# Reshaping a minibinder for a glycine-rich site on RsmD

How do you grip a surface with so few large side chains? This site on RsmD, a 16S rRNA guanine methyltransferase from Actinomycetota, consists mostly of loops rich in glycine, alanine and proline. It offers exposed backbone, small nonpolar patches and scattered acidic groups, and any polar atom that a binder buries needs a partner to replace water.

Target sequence: MSRIVAGTLGGRRIRTPAGTTTRPTSDRVREALFARAESLLGGPGGLDGLAVLDLYAGSGAVGLEALSRGAASAVLVESDRQAVAVLHANIALLGVGSRARVLPRRVERVLADTAPAPADLVFADPPYETGATALRHALATGERAGWLAAGAVVVVERSCRDDWEFPAGIALDGERRYGDTSLWYGHVDPSMT

The starting binder has 63 residues and meets the site with two helices: MSREDLEFLARLIRHIAERNSPRIDRIIEAARSGDDPERVRRMASNFLKRWLPWIRSALARRR

The predicted pose of the binder on its target:
Amino acid sequence: MSRIVAGTLGGRRIRTPAGTTTRPTSDRVREALFARAESLLGGPGGLDGLAVLDLYAGSGAVGLEALSRGAASAVLVESDRQAVAVLHANIALLGVGSRARVLPRRVERVLADTAPAPADLVFADPPYETGATALRHALATGERAGWLAAGAVVVVERSCRDDWEFPAGIALDGERRYGDTSLWYGHVDPSMT
Amino acid sequence: MSREDLEFLARLIRHIAERNSPRIDRIIEAARSGDDPERVRRMASNFLKRWLPWIRSALARRR
């Protein structure tokens, strides 16, 4: 079980998928993630009215936290059937169905489609088997397909033993380490071709 | 500011607005629907705070 940390749903519990390789972000790490993301997005209340994209959503802990903190919407991408079921249960439990949309598909397939709307905040915590090159390619494809708004903040979770480099078009803002994992923060450069 | 600088600034503003129209539309809708005025103000202010430093940097690089 995990908890929504802050916002209108703060203190509410959510379920986590059992028996997975998913590495749930701790409450403390999620608090730090959103503090940094809000700062990059303009300061206090920085998520207000934003569209959020939670890639590899798992239980939805990050995407649902964003809704609690004032995001207008969250698109949660998850391909594992058990995790998708948990995600739907959490959306129902929190009563956020009007603001949450689950895409029960693989991230690389979703990001290859033309986006219905760009996201202002993107989070990616891929499973172990997704290597850095594959993730970088997916993000670049998603940027070209319209999934990332100009100036979008992109947060990637990696093992602290992995090097990470954002694709061209996403500028590095910084890295923060929490035990065995690092959160890498970037933003979509306003690039024109 | 020169006329060339002003034209460049106007094109930047149009570019930003076009790339962020769904976000801007959400601010407009929040205002129209009678949302908390302070929340609407924060939404607008945070959008501007996000983009002003970038605009200043882009103008500086022209010179």

Nothing here has been made or tested in a lab, so all structures and binding effects are predictions. A script chooses the substitutions, and each mutant is compared with its parent, the best design so far.

## R to F at position 42, R to K at position 50

Both arginines sit on the binder's second helix. R42 forms a salt bridge with target D48, while R50 rests on target G151 and hydrogen-bonds to its backbone.

The pair is predicted to diminish binding sharply. No reliable pose emerges, so the cause is uncertain: phenylalanine cannot form the salt bridge, and lysine may not reproduce arginine's hydrogen bonding.

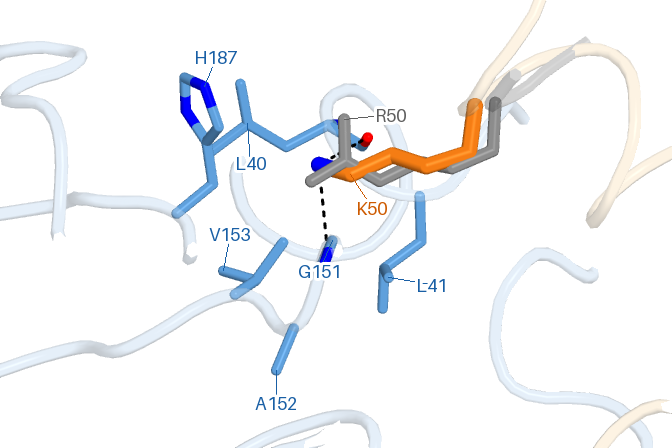
R to K at position 50, with the old side chain gray, the new one orange, and target residues including L41 and G151 blue. Each close-up shows one of several predicted models, with close polar atoms joined by dashes; the text counts only contacts that most of the models share.

## R to N at position 42, R to S at position 50

The same arginines, partners of target D48 and G151, now become smaller polar residues.

Predicted binding is essentially unchanged, and the parent stays. N42 only grazes the target, S50 lies against target L41, and binder N20 gains a hydrogen bond to the target's A150 backbone. Neither arginine seems indispensable, perhaps because new contacts compensate.

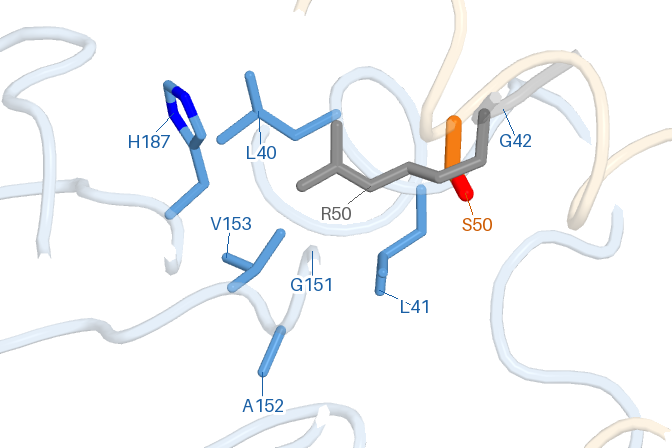
R to S at position 50, with target L41, G42 and G151.

## R to A at position 26, M to L at position 43

On the first helix, R26 hydrogen-bonds to the target's G49 backbone and pairs with its D120. On the second, M43 covers target D48 and G49.

These substitutions are predicted to diminish binding greatly, leaving no dependable pose. Alanine can make neither of R26's polar contacts, a plausible cause, though branched leucine may also fit poorly.

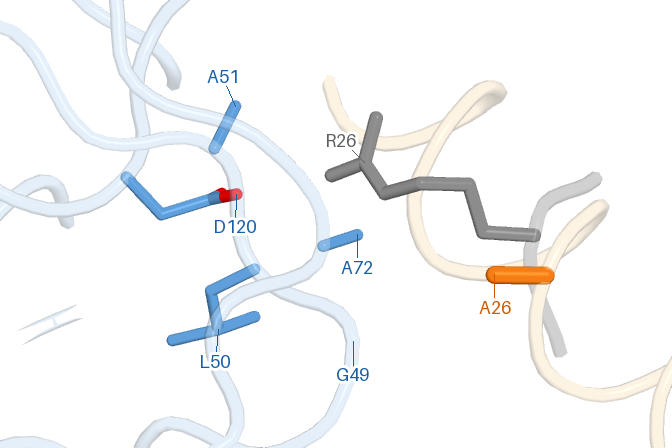
R to A at position 26, with target G49 and D120.

## H to I at position 15, R to L at position 23

Two first-helix residues turn nonpolar. In the parent, H15 touches target M192 and R23 leans on target L50.

This mutant is predicted to boost binding and becomes the parent. I15 meets target P190, and L23 keeps the L50 contact. Binder N20 also bonds to the target's A150 backbone, and binder R50 reaches target L41. Hydrocarbon side chains probably suit proline and leucine neighbours, since they are cheaper to bury than polar ones, but neither substitution can claim the credit alone.

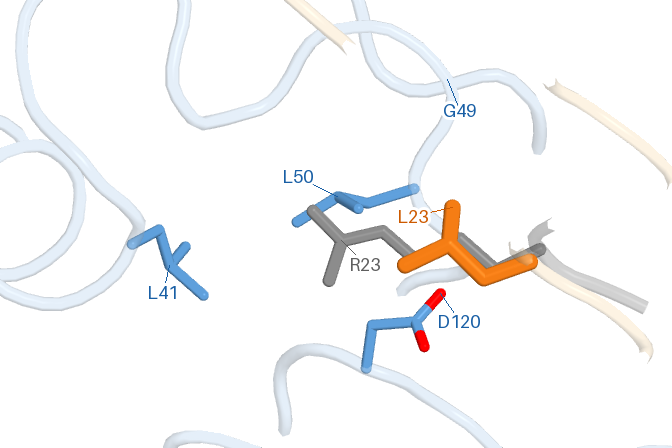
R to L at position 23, with target G49, L50 and D120.

## P to K at position 53, R to K at position 61

Two lysines enter the second helix, where P53 has no lasting target contact and R61 just brushes target S191.

Together they are predicted to boost binding, and both carry forward. K61 forms a salt bridge with target D189, while K53 finds no steady partner. Binder L12 and I16 settle onto target P190, and binder W51 loses its contacts. The new charge pair may help, as may removing a proline, which interrupts a helix's hydrogen bonds.

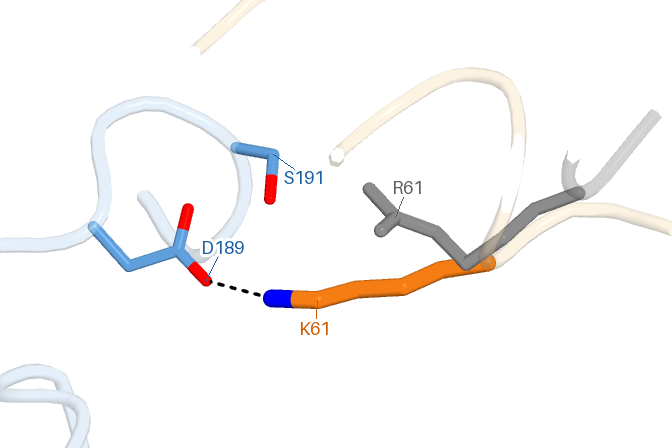
R to K at position 61, with target D189 and S191.

## N to I at position 20, N to Y at position 46

Both asparagines hydrogen-bond to target backbone, N20 at A150 and N46 at P44 and G45. N46 also touches target G42.

Predicted binding falls steeply, and the complex cannot be placed with confidence. Isoleucine has no polar side-chain group, and tyrosine may be too bulky to sit so close to the loop.

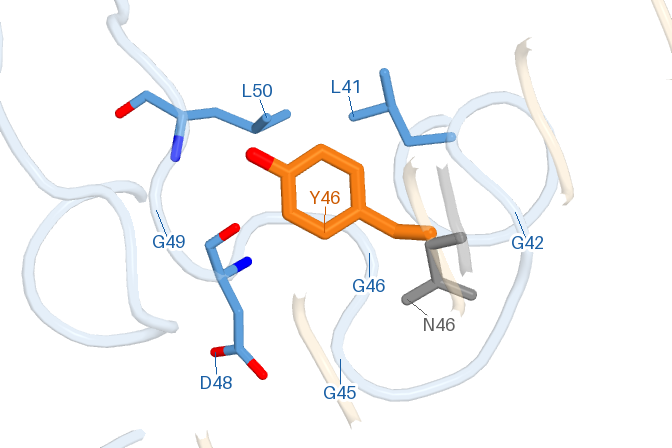
N to Y at position 46, overlaid on the parent's pose beside target G42 and G45.

## N to D at position 20, A to L at position 58

N20, bonded to the target's A150 backbone, becomes acidic. A58, which skims target S191, grows larger.

The combination is predicted to diminish binding strongly. L58 rests on S191, but D20 has no stable contact, and binder L12 and I16 leave target P190. Aspartate cannot donate a hydrogen bond as asparagine does, a lack shared with isoleucine that could explain both results at position 20.

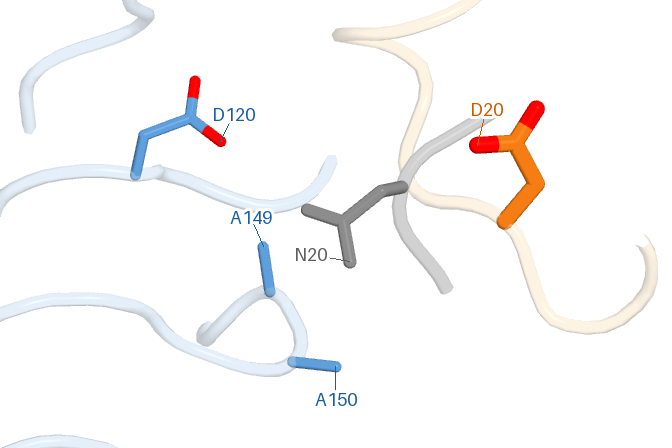
N to D at position 20, with target D120, A149 and A150.

## R to W at position 19, K to F at position 61

Aromatic rings replace two charges. In this parent, R19 pairs with target E143 and lies on target A150, while K61 pairs with target D189.

The mutant is predicted to diminish binding. W19 covers target A150 and P190, but F61 makes no lasting contact. The added packing apparently does not repay two lost salt bridges.

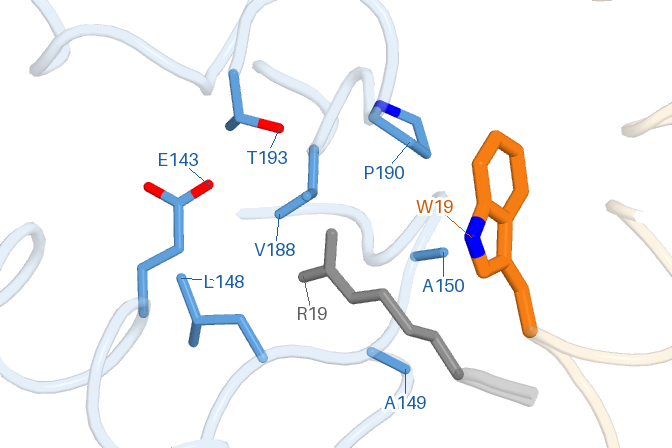
R to W at position 19, with target E143, A150 and P190.

## R to S at position 39, R to Y at position 50

Each of these second-helix arginines combines packing with a hydrogen bond. R39 uses the target's D48 and G70 backbone, and R50 its L41 and G151 backbone.

A large loss of binding is predicted, with no trustworthy pose. Serine is probably too short to reach G70, though the tyrosine's share cannot be separated out.

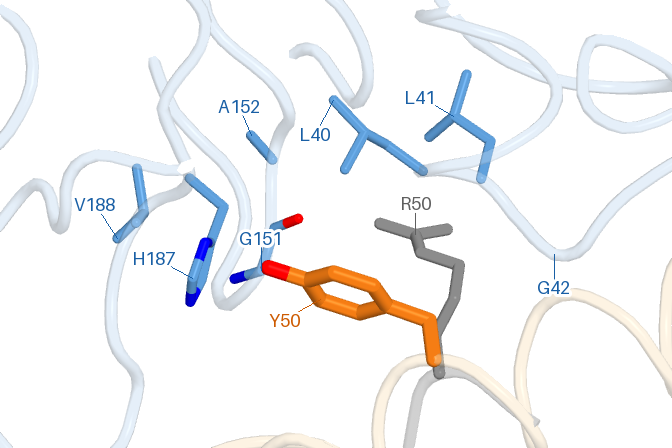
R to Y at position 50, overlaid on the parent's pose beside target L41 and G151.

## I to N at position 15, R to Y at position 19

I15 now only grazes target P190 and T193. One helical turn along, R19 holds target E143 and A150.

Replacing both is predicted to diminish binding sharply. N15 still grazes P190, and Y19 keeps A150 but loses the salt bridge. Binder R50 also drops its bond to target G151. As with tryptophan, the missing charge at position 19 is a likely contributor.

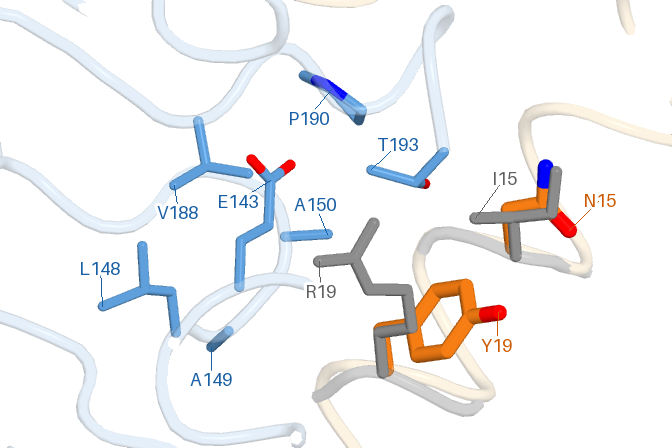
R to Y at position 19 and I to N at position 15, with target E143, A150 and P190.

## R to Y at position 19, R to L at position 39

Tyrosine again replaces the partner of target E143. Alongside it, leucine replaces R39, which touches target D48 and bonds to the G70 backbone.

Predicted binding drops heavily. Y19 lies on target A150 and P190, and L39 on D48, but both arginines' polar links disappear, as does binder N20's hydrogen bond. Packing alone seems a poor replacement here.

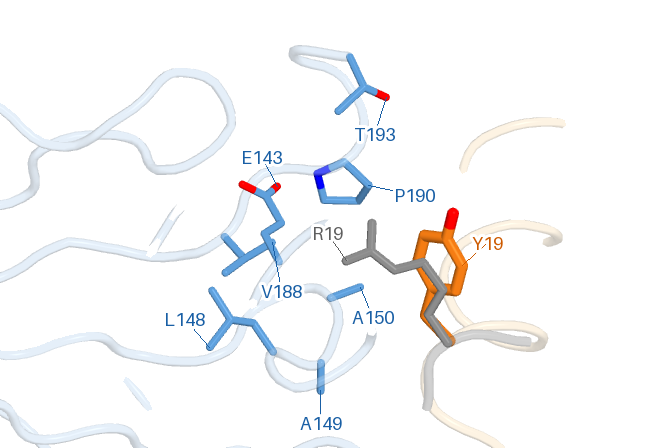
R to Y at position 19, with target E143, A150 and P190.

## I to S at position 13, R to E at position 32

Neither I13 nor R32, both on the first helix, has a steady contact with the target.

The substitutions are predicted to boost binding, and this mutant takes over as parent. S13 and E32 make no steady contacts either, so the interface does not explain the gain. An effect on the binder's own shape or overall charge is possible.

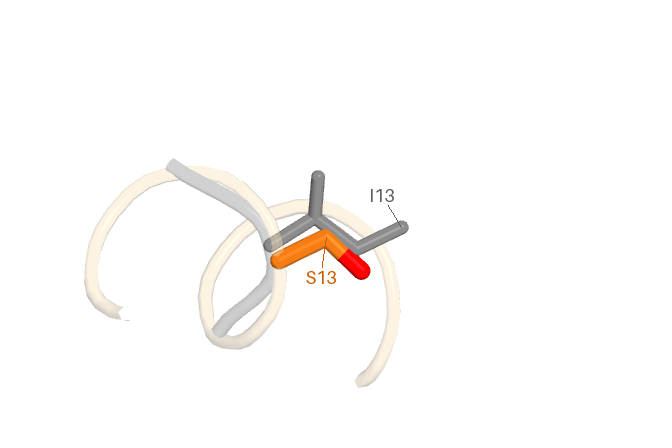
I to S at position 13, with no target residue near enough to draw.

## R to K at position 26, A to L at position 58

R26 links the target's G49 backbone and D120, while A58 barely reaches target S191.

This pair is predicted to diminish binding greatly. K26 makes neither polar contact. L58 meets S191, but binder K61 loses its salt bridge with target D189. Position 26 may need arginine's branched, hydrogen-bonding tip as well as its charge, which would also fit the alanine result. However, L58 has now appeared in two large predicted losses and may share the blame.

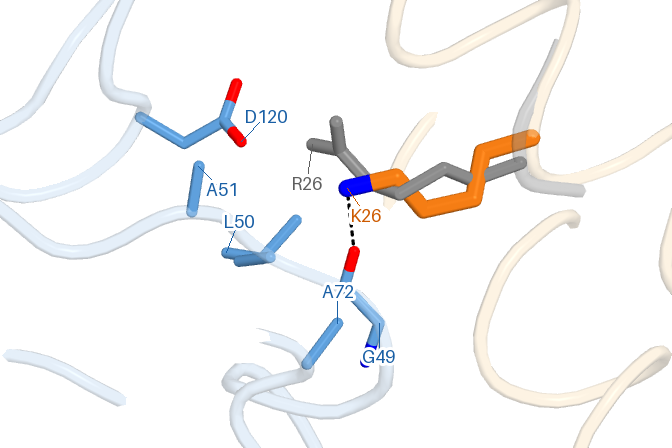
R to K at position 26, with target G49, L50 and D120.

## K to R at position 49, R to E at position 50

These neighbours both bond to target backbone, K49 at G42 and R50 at G151. R50 also lies against target L41.

Binding is predicted to weaken severely, and no credible pose remains. Serine was tolerated at position 50 in an earlier pair, so lost positive charge seems an incomplete explanation. Glutamate may be repelled by nearby backbone oxygens, and R49 could also contribute.

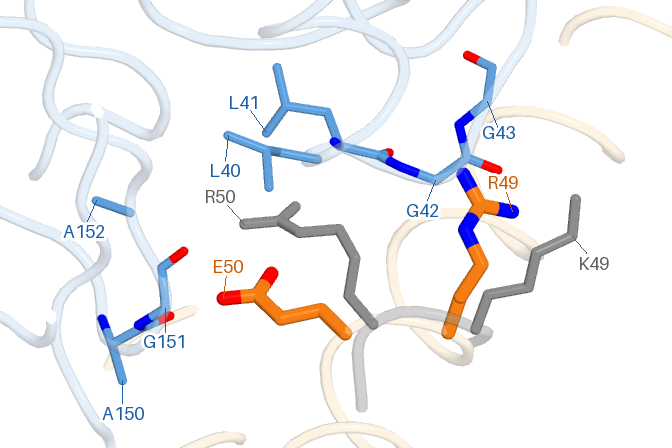
R to E at position 50 and K to R at position 49, overlaid on the parent's pose beside target L41, G42 and G151.

## K to Y at position 49, R to Y at position 50

The same two residues, bonded to target G42 and G151, both become tyrosine.

The mutant is predicted to diminish binding. Y50 keeps the G151 hydrogen bond and spreads across target L40 and L41, whereas Y49 touches G42 without bonding to it. Tyrosine can apparently fit at position 50, so the cost may lie at 49 or in packing lost by binder L12, I16 and R39.

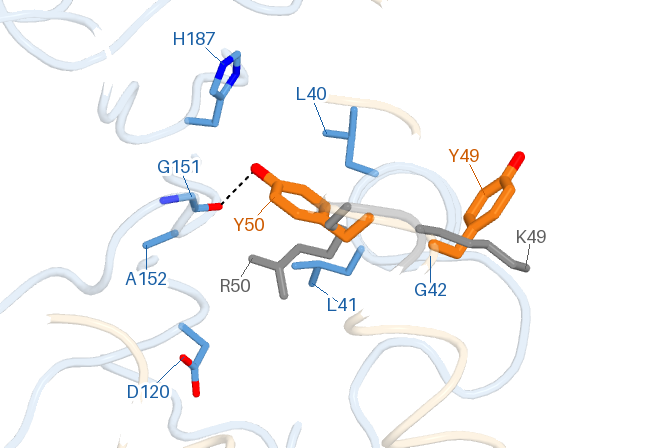
R to Y at position 50 and K to Y at position 49, with target L40, L41, G42 and G151.

## R to H at position 19, W to Y at position 54

In this parent, R19 bonds to the target's L148 backbone as well as engaging E143 and A150. W54, on the second helix, spans target G151 and P190.

These substitutions are predicted to diminish binding strongly. H19 touches A150 and P190 without either polar link, and Y54 retains only P190. Histidine is probably too short and too rarely charged to stand in for arginine, while tyrosine covers less surface than tryptophan.

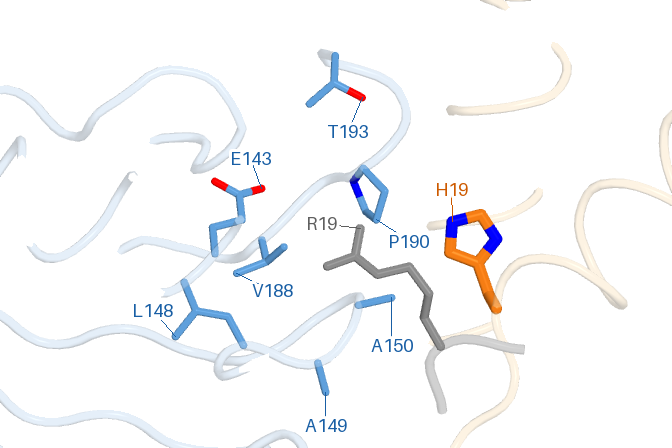
R to H at position 19, with target E143, L148, A150 and P190.

## R to G at position 19, N to D at position 46

Glycine replaces the side chain that reaches target E143, L148 and A150. Aspartate replaces the amide bonded to the target's P44 and G45 backbone.

The prediction is a steep fall in binding, without a reliable pose. Glycine may loosen the helix besides removing contacts, and aspartate is a poor partner for backbone oxygens.

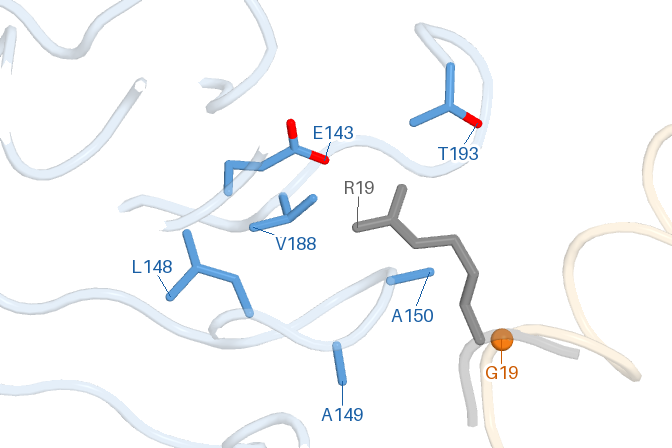
R to G at position 19, overlaid on the parent's pose beside target E143, L148 and A150.

## The resulting design

The best design carries six substitutions: I to S at position 13, H to I at 15, R to L at 23, R to E at 32, P to K at 53 and R to K at 61. Together they are predicted to boost binding greatly over the start.

Final sequence: MSREDLEFLARLSRIIAERNSPLIDRIIEAAESGDDPERVRRMASNFLKRWLKWIRSALAKRR

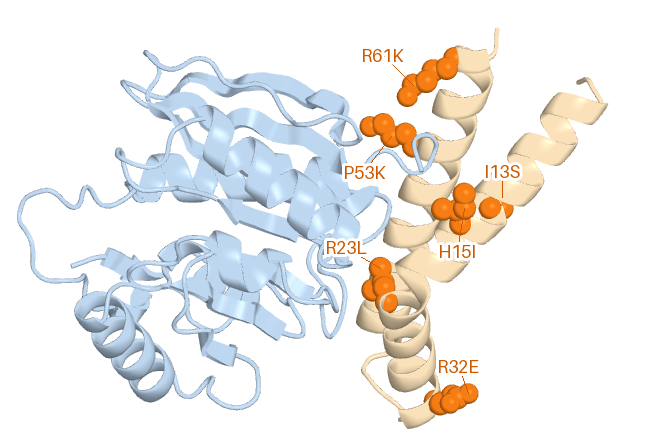
The final complex, with the target pale blue, the binder pale orange and side chains that differ from the start as orange spheres.

## What this target wants

The predictions favor hydrogen-bond donors facing the target's loops and positive charges facing its acids. Binder R19 and R26 do both jobs, pairing with target E143 and D120 while bonding to backbone. Binder N20, R39, N46 and K49 add backbone bonds, and K61 pairs with target D189. Binder R42 and R50 look more negotiable, since asparagine and serine together replace them at little predicted cost.

Nonpolar side chains are favored where the target is nonpolar: binder L12, I16 and W54 around target P190, L23 on target L50, and P22 on target P118. Binder M43 covers the target loop at D48 and G49. Positions without steady contacts also deserve a look, as 13 and 32 show.

The predictions disfavor trading the binder's polar anchors for aromatic or aliphatic bulk, shortening R19 or R26, and placing acids at 20, 46 or 50. Every mutant changes two residues, so each of these single-position preferences remains an inference.